The target is a putative toxin-antitoxin system toxin component of the PIN family, from Nevskia.

Target sequence: MSALYVIDTNVVVSALLTANPDSPPVVILQRMLGGELRYLLSTDLLAEYRSVLLRPRLMRKHGLDETELDELLTEIAANGTHREPQSSPPSPDPNDAHLLALLDCEPRAVLVSGDELTLYAVTPRSRSMTPRELVEHLGANG

Starting binder: DKEIEERLQRIRREIRRMLRNFRENIRRILESGGEGGSPEDVIRAIRRQIRKFLAMLLFAIRQLRQVLRKMEEEEQ

Structure prediction before any mutation:
Amino acid sequence: MSALYVIDTNVVVSALLTANPDSPPVVILQRMLGGELRYLLSTDLLAEYRSVLLRPRLMRKHGLDETELDELLTEIAANGTHREPQSSPPSPDPNDAHLLALLDCEPRAVLVSGDELTLYAVTPRSRSMTPRELVEHLGANG
Amino acid sequence: DKEIEERLQRIRREIRRMLRNFRENIRRILESGGEGGSPEDVIRAIRRQIRKFLAMLLFAIRQLRQVLRKMEEEEQ
């Protein structure tokens, strides 16, 4: 059984902003859209993707309008494994509660985030990795 | 110059990979539908594949735009 990931919002944002098609976030988003990566979603996580990407500063940078963004998010949702945690474990940062809830309800899941401080402050090292580490793992199993 | 060209070639290779996968998936759907799937199920599966391909293409076009925008900024 292939591994199961939780993709932090900052990875999706980075993929849409960079001009480097080899950047790890781009590769990850390509795999998400292609149905080639197993990842968890909840209503709260998908809502966060949308809420952040609709911020005016980010809309100006990625250049997608709301319709185009919803087309991408619909495909991301269609390819994800959906879970709705009933409760959330305590979190030092309330903004991360939904990530902790997903990780708690699927103990074998691994958080993928580019935010090192948040990543290592709220989850064990064995349950997290950077986008680069994920891409390196996918290439080794390729 | 060479860095930009390399980025464009990577985008081109990704688009070609997407197209190969799309064609193979359509072929597989049509072969499975010949084994007893209803016509409505086959059409639904093909529509799903088309939506996936278009979303992936939208993302690839955004990547191309970012590369071309960066090139214009550096030539100013």
């Amino acid at each position: 059984m292939s591994a199961l990931y939780v993709i932090d919002t900052n990875v999706v944002v980075s993929a849409l902003l960079t001009a480097n098609p080899d950047s790890p976030p781009v590769v990850i988003l390509q795999r998400m859209l292609g149905g080639e990566l197993r990842y968890l979603l909840s209503t709260d996580l998908l809502a966060e993707y949308r809420s952040v990407l609709l911020r005016p500063r980010l809309m100006r940078k990625h250049g997608l309008d709301e319709t185009e963004l919803d087309e991408l998010l619909t495909e991301i949702a269609a390819n994800g494994t959906h879970r709705e945690p009933q409760s959330s474990p305590p979190s030092p940062d309330p903004n991360d509660a939904h990530l902790l809830a997903l990780l708690d309800c699927e103990p074998r899941a691994v958080l993928v985030s580019g935010d090192e401080l948040t990543l290592y402050a709220v989850t064990p090292r064995s349950r997290s990795m950077t986008p680069r580490e994920l891409v390196e793992h996918l290439g080794a199993n390729g | 110059d060479k860095e930009i060209e390399e980025r464009l070639q990577r985008i081109r290779r990704e688009i070609r990979r997407m197209l190969r996968n799309f064609r193979e998936n359509i072929r597989r759907i049509l072969e499975s539908g010949g084994e007893g799937g209803s016509p409505e199920d086959v059409i639904r599966a093909i529509r799903r594949q088309i939506r996936k391909f278009l979303a992936m293409l939208l993302f690839a076009i955004r990547q191309l735009r970012q590369v071309l925008r960066k090139m214009e900024e550096e030539e100013q």

All structures and binding outcomes here were predicted computationally, and none was measured in an experiment.

## Step 1: E14Y/M56Q

With E14Y/M56Q, the binder came out ahead in the prediction. On its first helix, Y14 lay against target Q30, as the glutamate had. On its second, Q56 kept the methionine's contact with target L33 but not G34, and binder R62 lost a hydrogen bond to the target's G63 backbone. Neither edit can be credited alone, and both were carried forward.

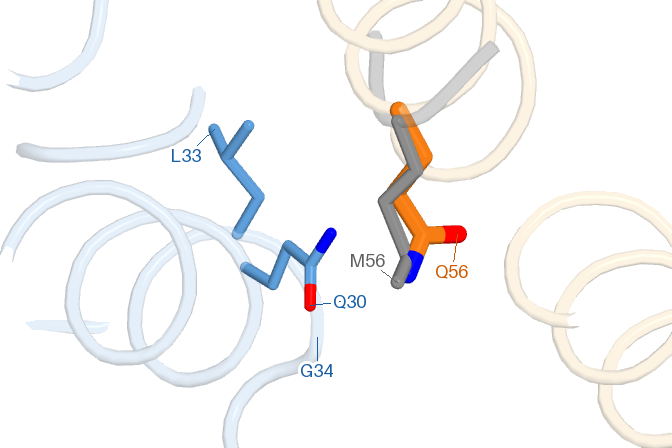
M56Q near target Q30, L33 and G34, with the old side chain gray, the new one orange and target residues blue. Throughout, dashed lines are the polar contacts of just the one model drawn; the discussion ignores those that don't recur across predictions.

## Step 2: R51E

R51E was predicted to be tolerated, scarcely differing from the best design so far. Both side chains only grazed target E75 from the second helix, which probably explains why reversing the charge mattered so little. R51 was retained.

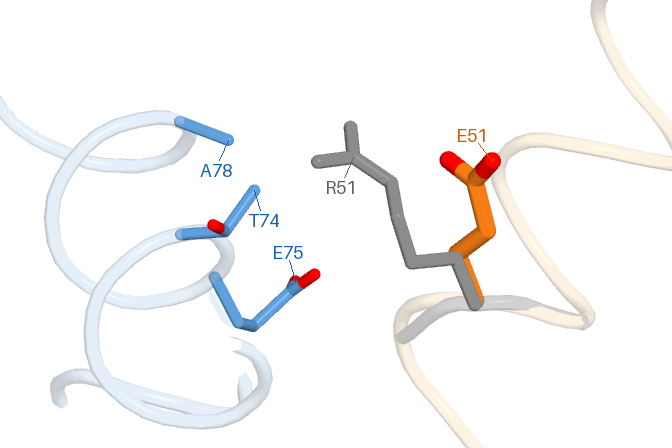
R51E beside target T74, E75 and A78.

## Step 3: L58H

L58H made the modelled interaction much weaker. The leucine, on the second helix, had nestled against target L64 and E68, whereas histidine hydrogen-bonded to target E71 instead. That polar contact apparently could not replace the nonpolar packing, and L58 stayed.

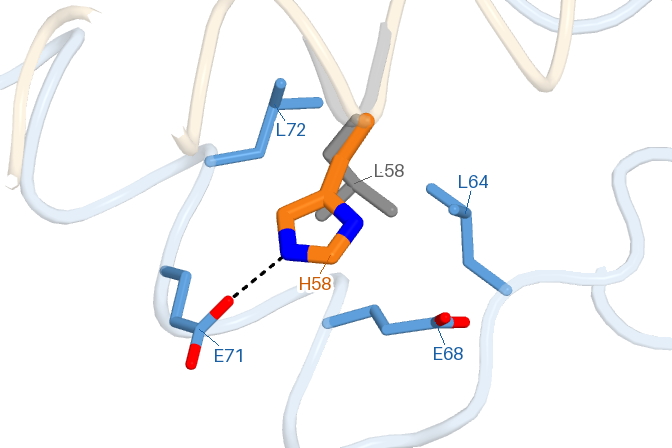
L58H among target L64, E68, E71 and L72.

## Step 4: I11K

I11K fell far behind in the prediction and was dropped. Isoleucine on the first helix had rested on target P21, but lysine merely brushed P21 and Q30. Binder R10 also left P21, and binder R7 lost its hydrogen bond to the target's A19 backbone. The proline ring probably suits a hydrophobic neighbour better than a flexible, charged one.

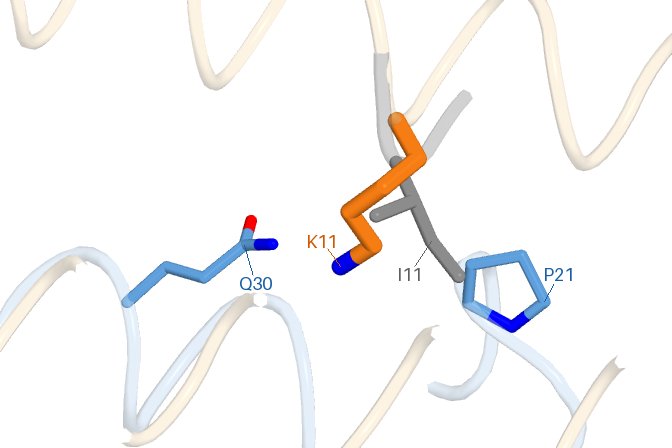
I11K with target P21 and Q30.

## Step 5: R62S

R62S was predicted to be very damaging and was not kept. Like arginine, serine touched target L64 from the second helix, and it added a hydrogen bond to the target's H62 backbone. Binder R65 gained a salt bridge to target E68, while binder R7 and R10 lost packing on the target's N20–D22 loop. The shorter side chain may have shifted the binder, but these mixed changes do not clearly explain so large a loss.

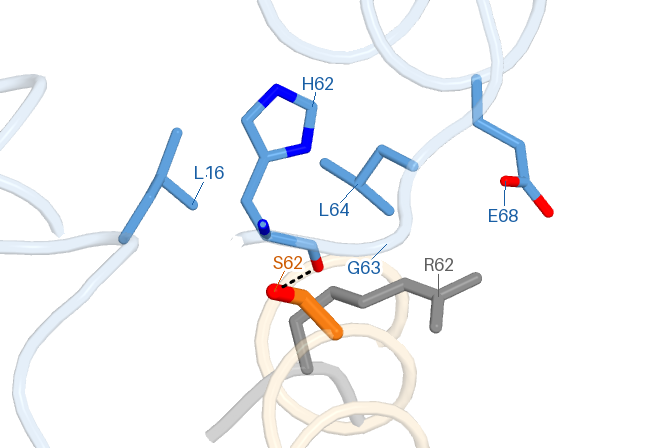
R62S near target L16, H62, G63, L64 and E68.

## Step 6: Y14L

The modelled interaction got weaker with Y14L, so tyrosine stayed. Leucine still met target Q30, but binder R10 lost contact with target P21. The broad aromatic ring may support this part of the first helix better than a smaller aliphatic group.

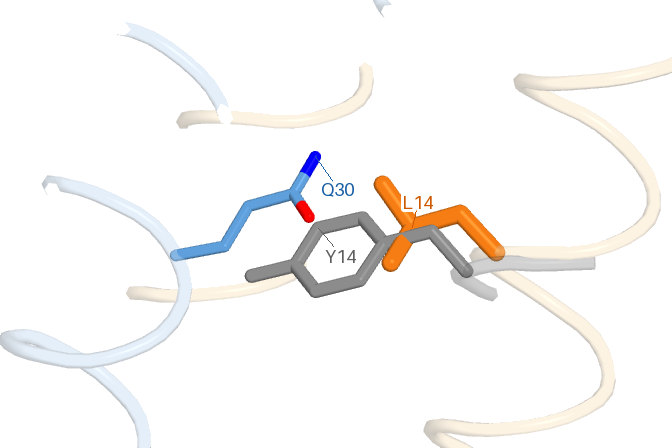
Y14L against target Q30.

## Step 7: R7E

R7E came out behind in the prediction and was discarded. Arginine, early in the first helix, had hydrogen-bonded to the target's A19 backbone and lain along N20 and P21. Glutamate kept only P21, and binder Q66 and K70 lost contact with target T18 and A19, respectively. A carboxylate may be unwelcome on a loop that also carries the target's acidic D22.

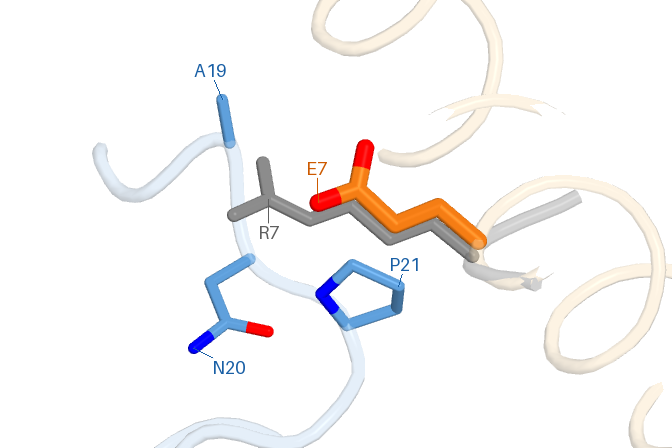
R7E beside target A19, N20 and P21.

## Step 8: F59D

F59D left the modelled interaction far weaker and was rejected. From the second helix, phenylalanine had covered a mostly hydrophobic patch formed by target A15, L16, V26, L29, Q30 and L33. The variant could not be placed reliably, plausibly because burying a charge there is costly.

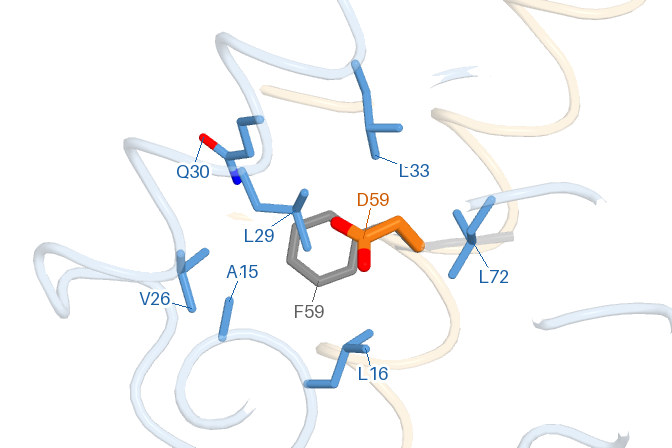
F59D laid onto the earlier design's pose, near target A15, L16, V26, L29, Q30 and L33.

## Step 9: R48Q/K52N

Together, R48Q/K52N were predicted to be highly damaging and were set aside. On the second helix, R48 had formed a salt bridge with target E75 and a hydrogen bond with N79, while K52 had touched E75 and hydrogen-bonded to the target's G34 backbone. The variant's position was uncertain. Removing two positive charges beside E75 is a likely cause, though their shares cannot be separated.

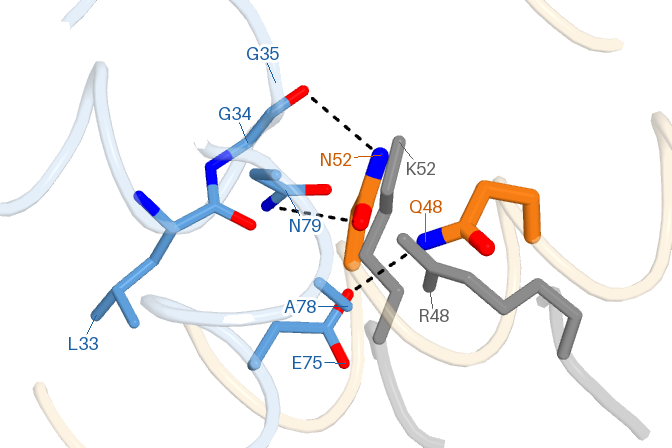
R48Q/K52N around target G34, E75 and N79.

## Step 10: K52E

K52E alone put the design far behind in the prediction, so lysine remained. No dependable binding arrangement emerged. Glutamate cannot donate lysine's hydrogen bond to the target's G34 backbone and would probably repel target E75. The reversal mattered far more than at neighbouring binder position 51, which had hardly been engaged.

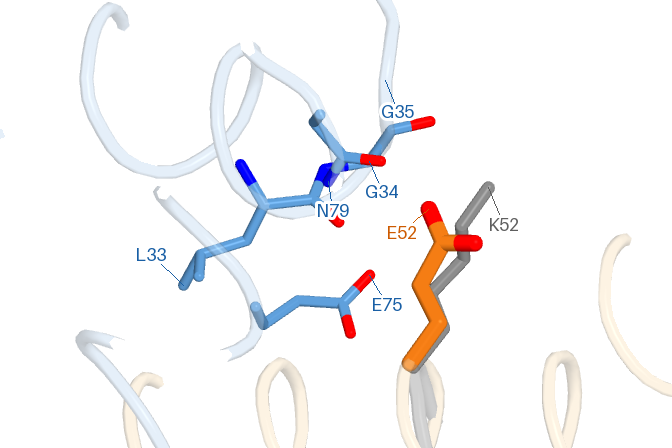
K52E laid onto the earlier design's pose, near target G34, E75 and N79.

## Step 11: K52W/Q56H

With K52W/Q56H the modelled interaction became much weaker, and neither edit was kept. Rings replaced the lysine beside target G34 and E75 and the glutamine on target L33, leaving the docking unresolved. Crowding or the lost charge could be responsible. Every variant lacking K52 had fared poorly, although Q56H may have contributed here.

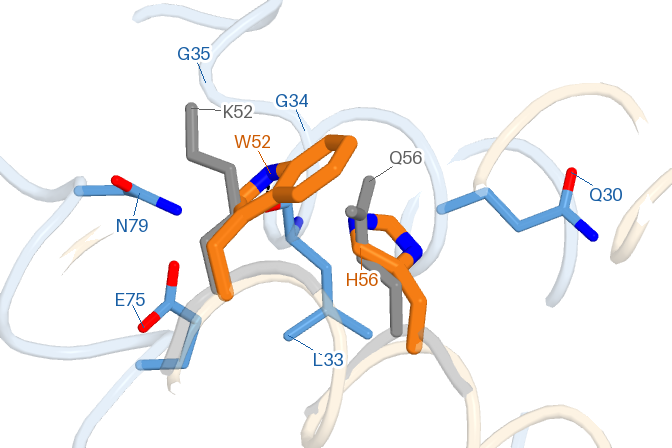
K52W/Q56H beside target Q30, L33, G34 and E75.

## Step 12: F59Y/Q63E

F59Y/Q63E trailed far behind in the prediction and was abandoned. The edits added a hydroxyl to the ring on the target's hydrophobic patch and, one helical turn along, a charge where glutamine had touched target V26. Either could be costly to bury, but without a trustworthy placement neither could be singled out.

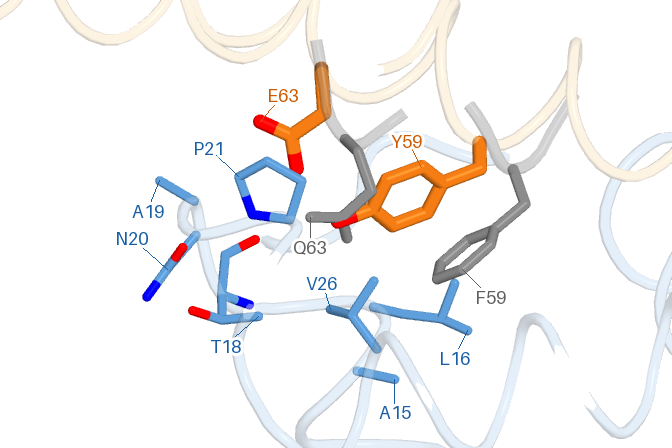
F59Y/Q63E near target A15, L16, A19, P21 and V26.

## Step 13: F59V

F59V was predicted to be advantageous, and the variant became the best design so far. Valine touched only target Q30 and L72, giving up most of the phenylalanine's patch. However, binder Y14 gained packing on target P21 and a hydrogen bond to Q30, and binder K52 formed a salt bridge with target E75. Binder R7 let go of the target's A19–P21 loop. A smaller side chain perhaps let the helices settle differently while, unlike aspartate, keeping the site nonpolar.

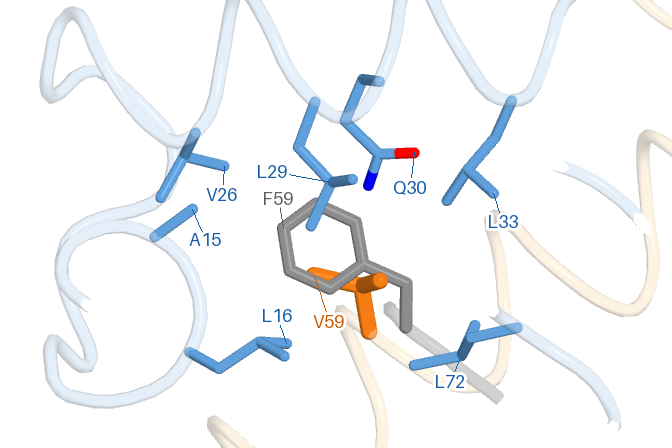
F59V among target L16, V26, Q30, L33 and L72.

## Step 14: L58I/R62M

L58I/R62M greatly weakened the modelled interaction and was not adopted. Isoleucine kept the leucine's contacts with target L64 and L72, exchanging E68 for E71. Methionine still touched target L16 and L64, but could not make the hydrogen bonds that arginine by now made to the target backbone at L16, T18 and H62. Binder K52 and Q66 also lost polar contacts. Losing arginine's bonds is a plausible cause, though isoleucine's different branching may also have mattered.

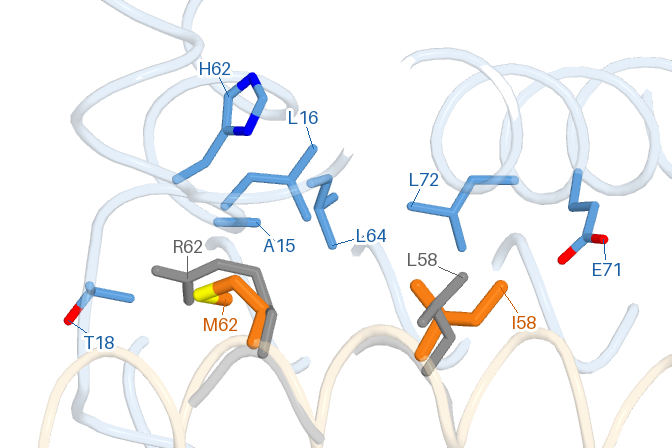
L58I/R62M with target L16, T18, H62, L64, E71 and L72.

## Step 15: Q63E

Q63E, this time alone, was predicted to be severely damaging, and glutamine stayed. It had been resting on target A19 and P21, whereas the variant found no convincing fit. The two side chains are nearly the same shape, which points to charge as the problem. With V59 now present, this does not settle what F59Y had contributed earlier.

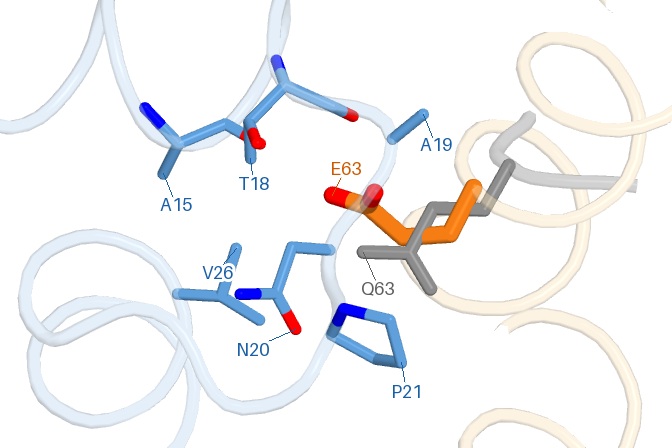
Q63E beside target A19, N20, P21 and V26.

## Step 16: R10M

R10M came out about level in the prediction, so arginine was retained. Methionine kept the first helix's contact with target P21 and added D22, while binder R7 regained contact with target A19 and N20. A long side chain seemed sufficient here, with or without a charge.

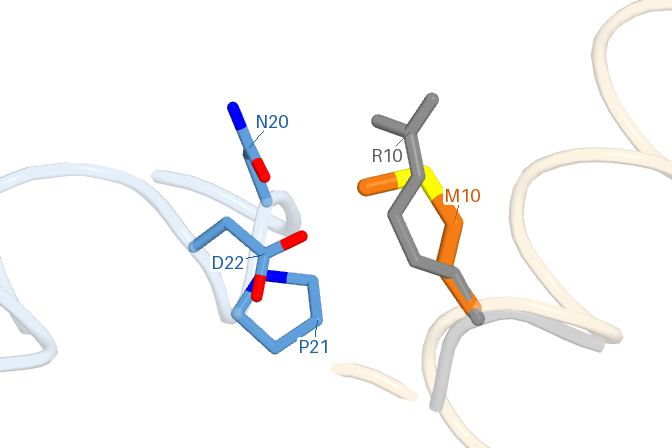
R10M near target N20, P21 and D22.

## Step 17: Q66M

Q66M weakened the modelled interaction and was left out. Late in the second helix, glutamine had touched target A19 and hydrogen-bonded to the L17 backbone. Methionine lay more broadly across target L17, T18 and A19, but the extra packing apparently did not repay the missing hydrogen bond.

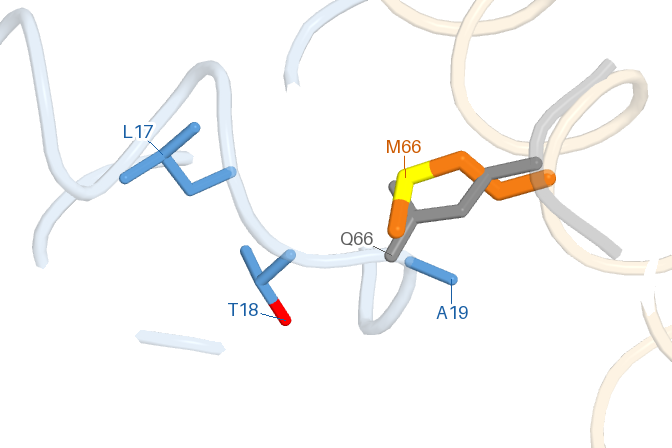
Q66M against target L17, T18 and A19.

## Step 18: R7L

With R7L the modelled interaction got stronger, and the edit was kept. Since F59V, the arginine had lacked a consistent partner, whereas leucine settled against target A19 and N20. A compact nonpolar group probably suited this loop better than a loose charged one.

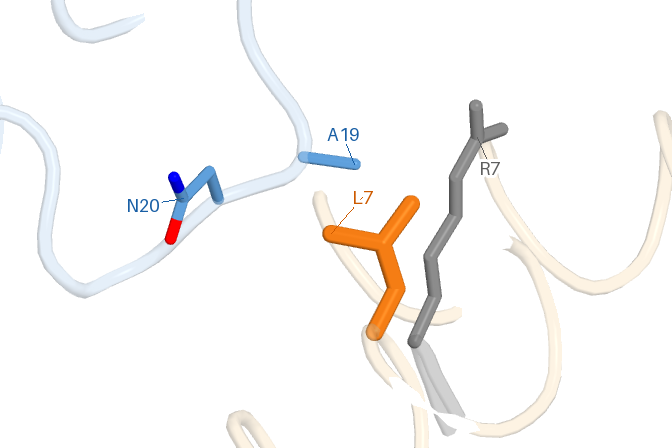
R7L against target A19 and N20.

## The resulting design

The best design overall carried R7L/E14Y/M56Q/F59V. It came out far ahead of the starting binder in the prediction, and its interface was modelled with confidence.

Final binder: DKEIEELLQRIRRYIRRMLRNFRENIRRILESGGEGGSPEDVIRAIRRQIRKFLAQLLVAIRQLRQVLRKMEEEEQ

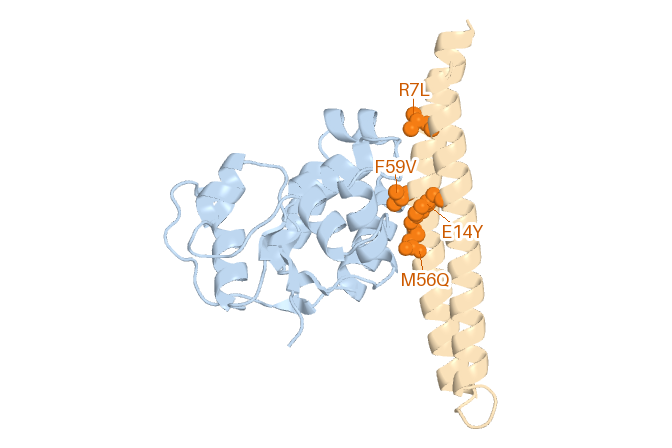
The whole final complex, with the target pale blue, the binder pale orange and side chains that differ from the start as orange spheres.

## What this target wants

On the binder's first helix, the predictions favor nonpolar packing along the target's A19–P21 loop, with leucine at 7 and isoleucine at 11. Tyrosine at 14 spans target P21 and Q30 and is preferred to leucine.

On the second helix, they favor leucine at 58 against target L64 and L72, and a small hydrophobic side chain at 59, where valine beat phenylalanine despite touching less. Polar groups hold the edges: binder K52 pairs with target E75 and N79, while binder R62 and Q66 hydrogen-bond to the target backbone. Position 63 suits a neutral glutamine against target A19 and P21. Binder Q56 meets target Q30 and L33, though its own benefit was never isolated. Positions 10 and 51 each tolerated the one replacement tried.

The predictions argue against acidic residues at binder positions 7, 52, 59 and 63, lysine at 11 and histidine at 58. They also disfavor shortening R62 to serine or trading Q66's backbone hydrogen bond for more nonpolar contact.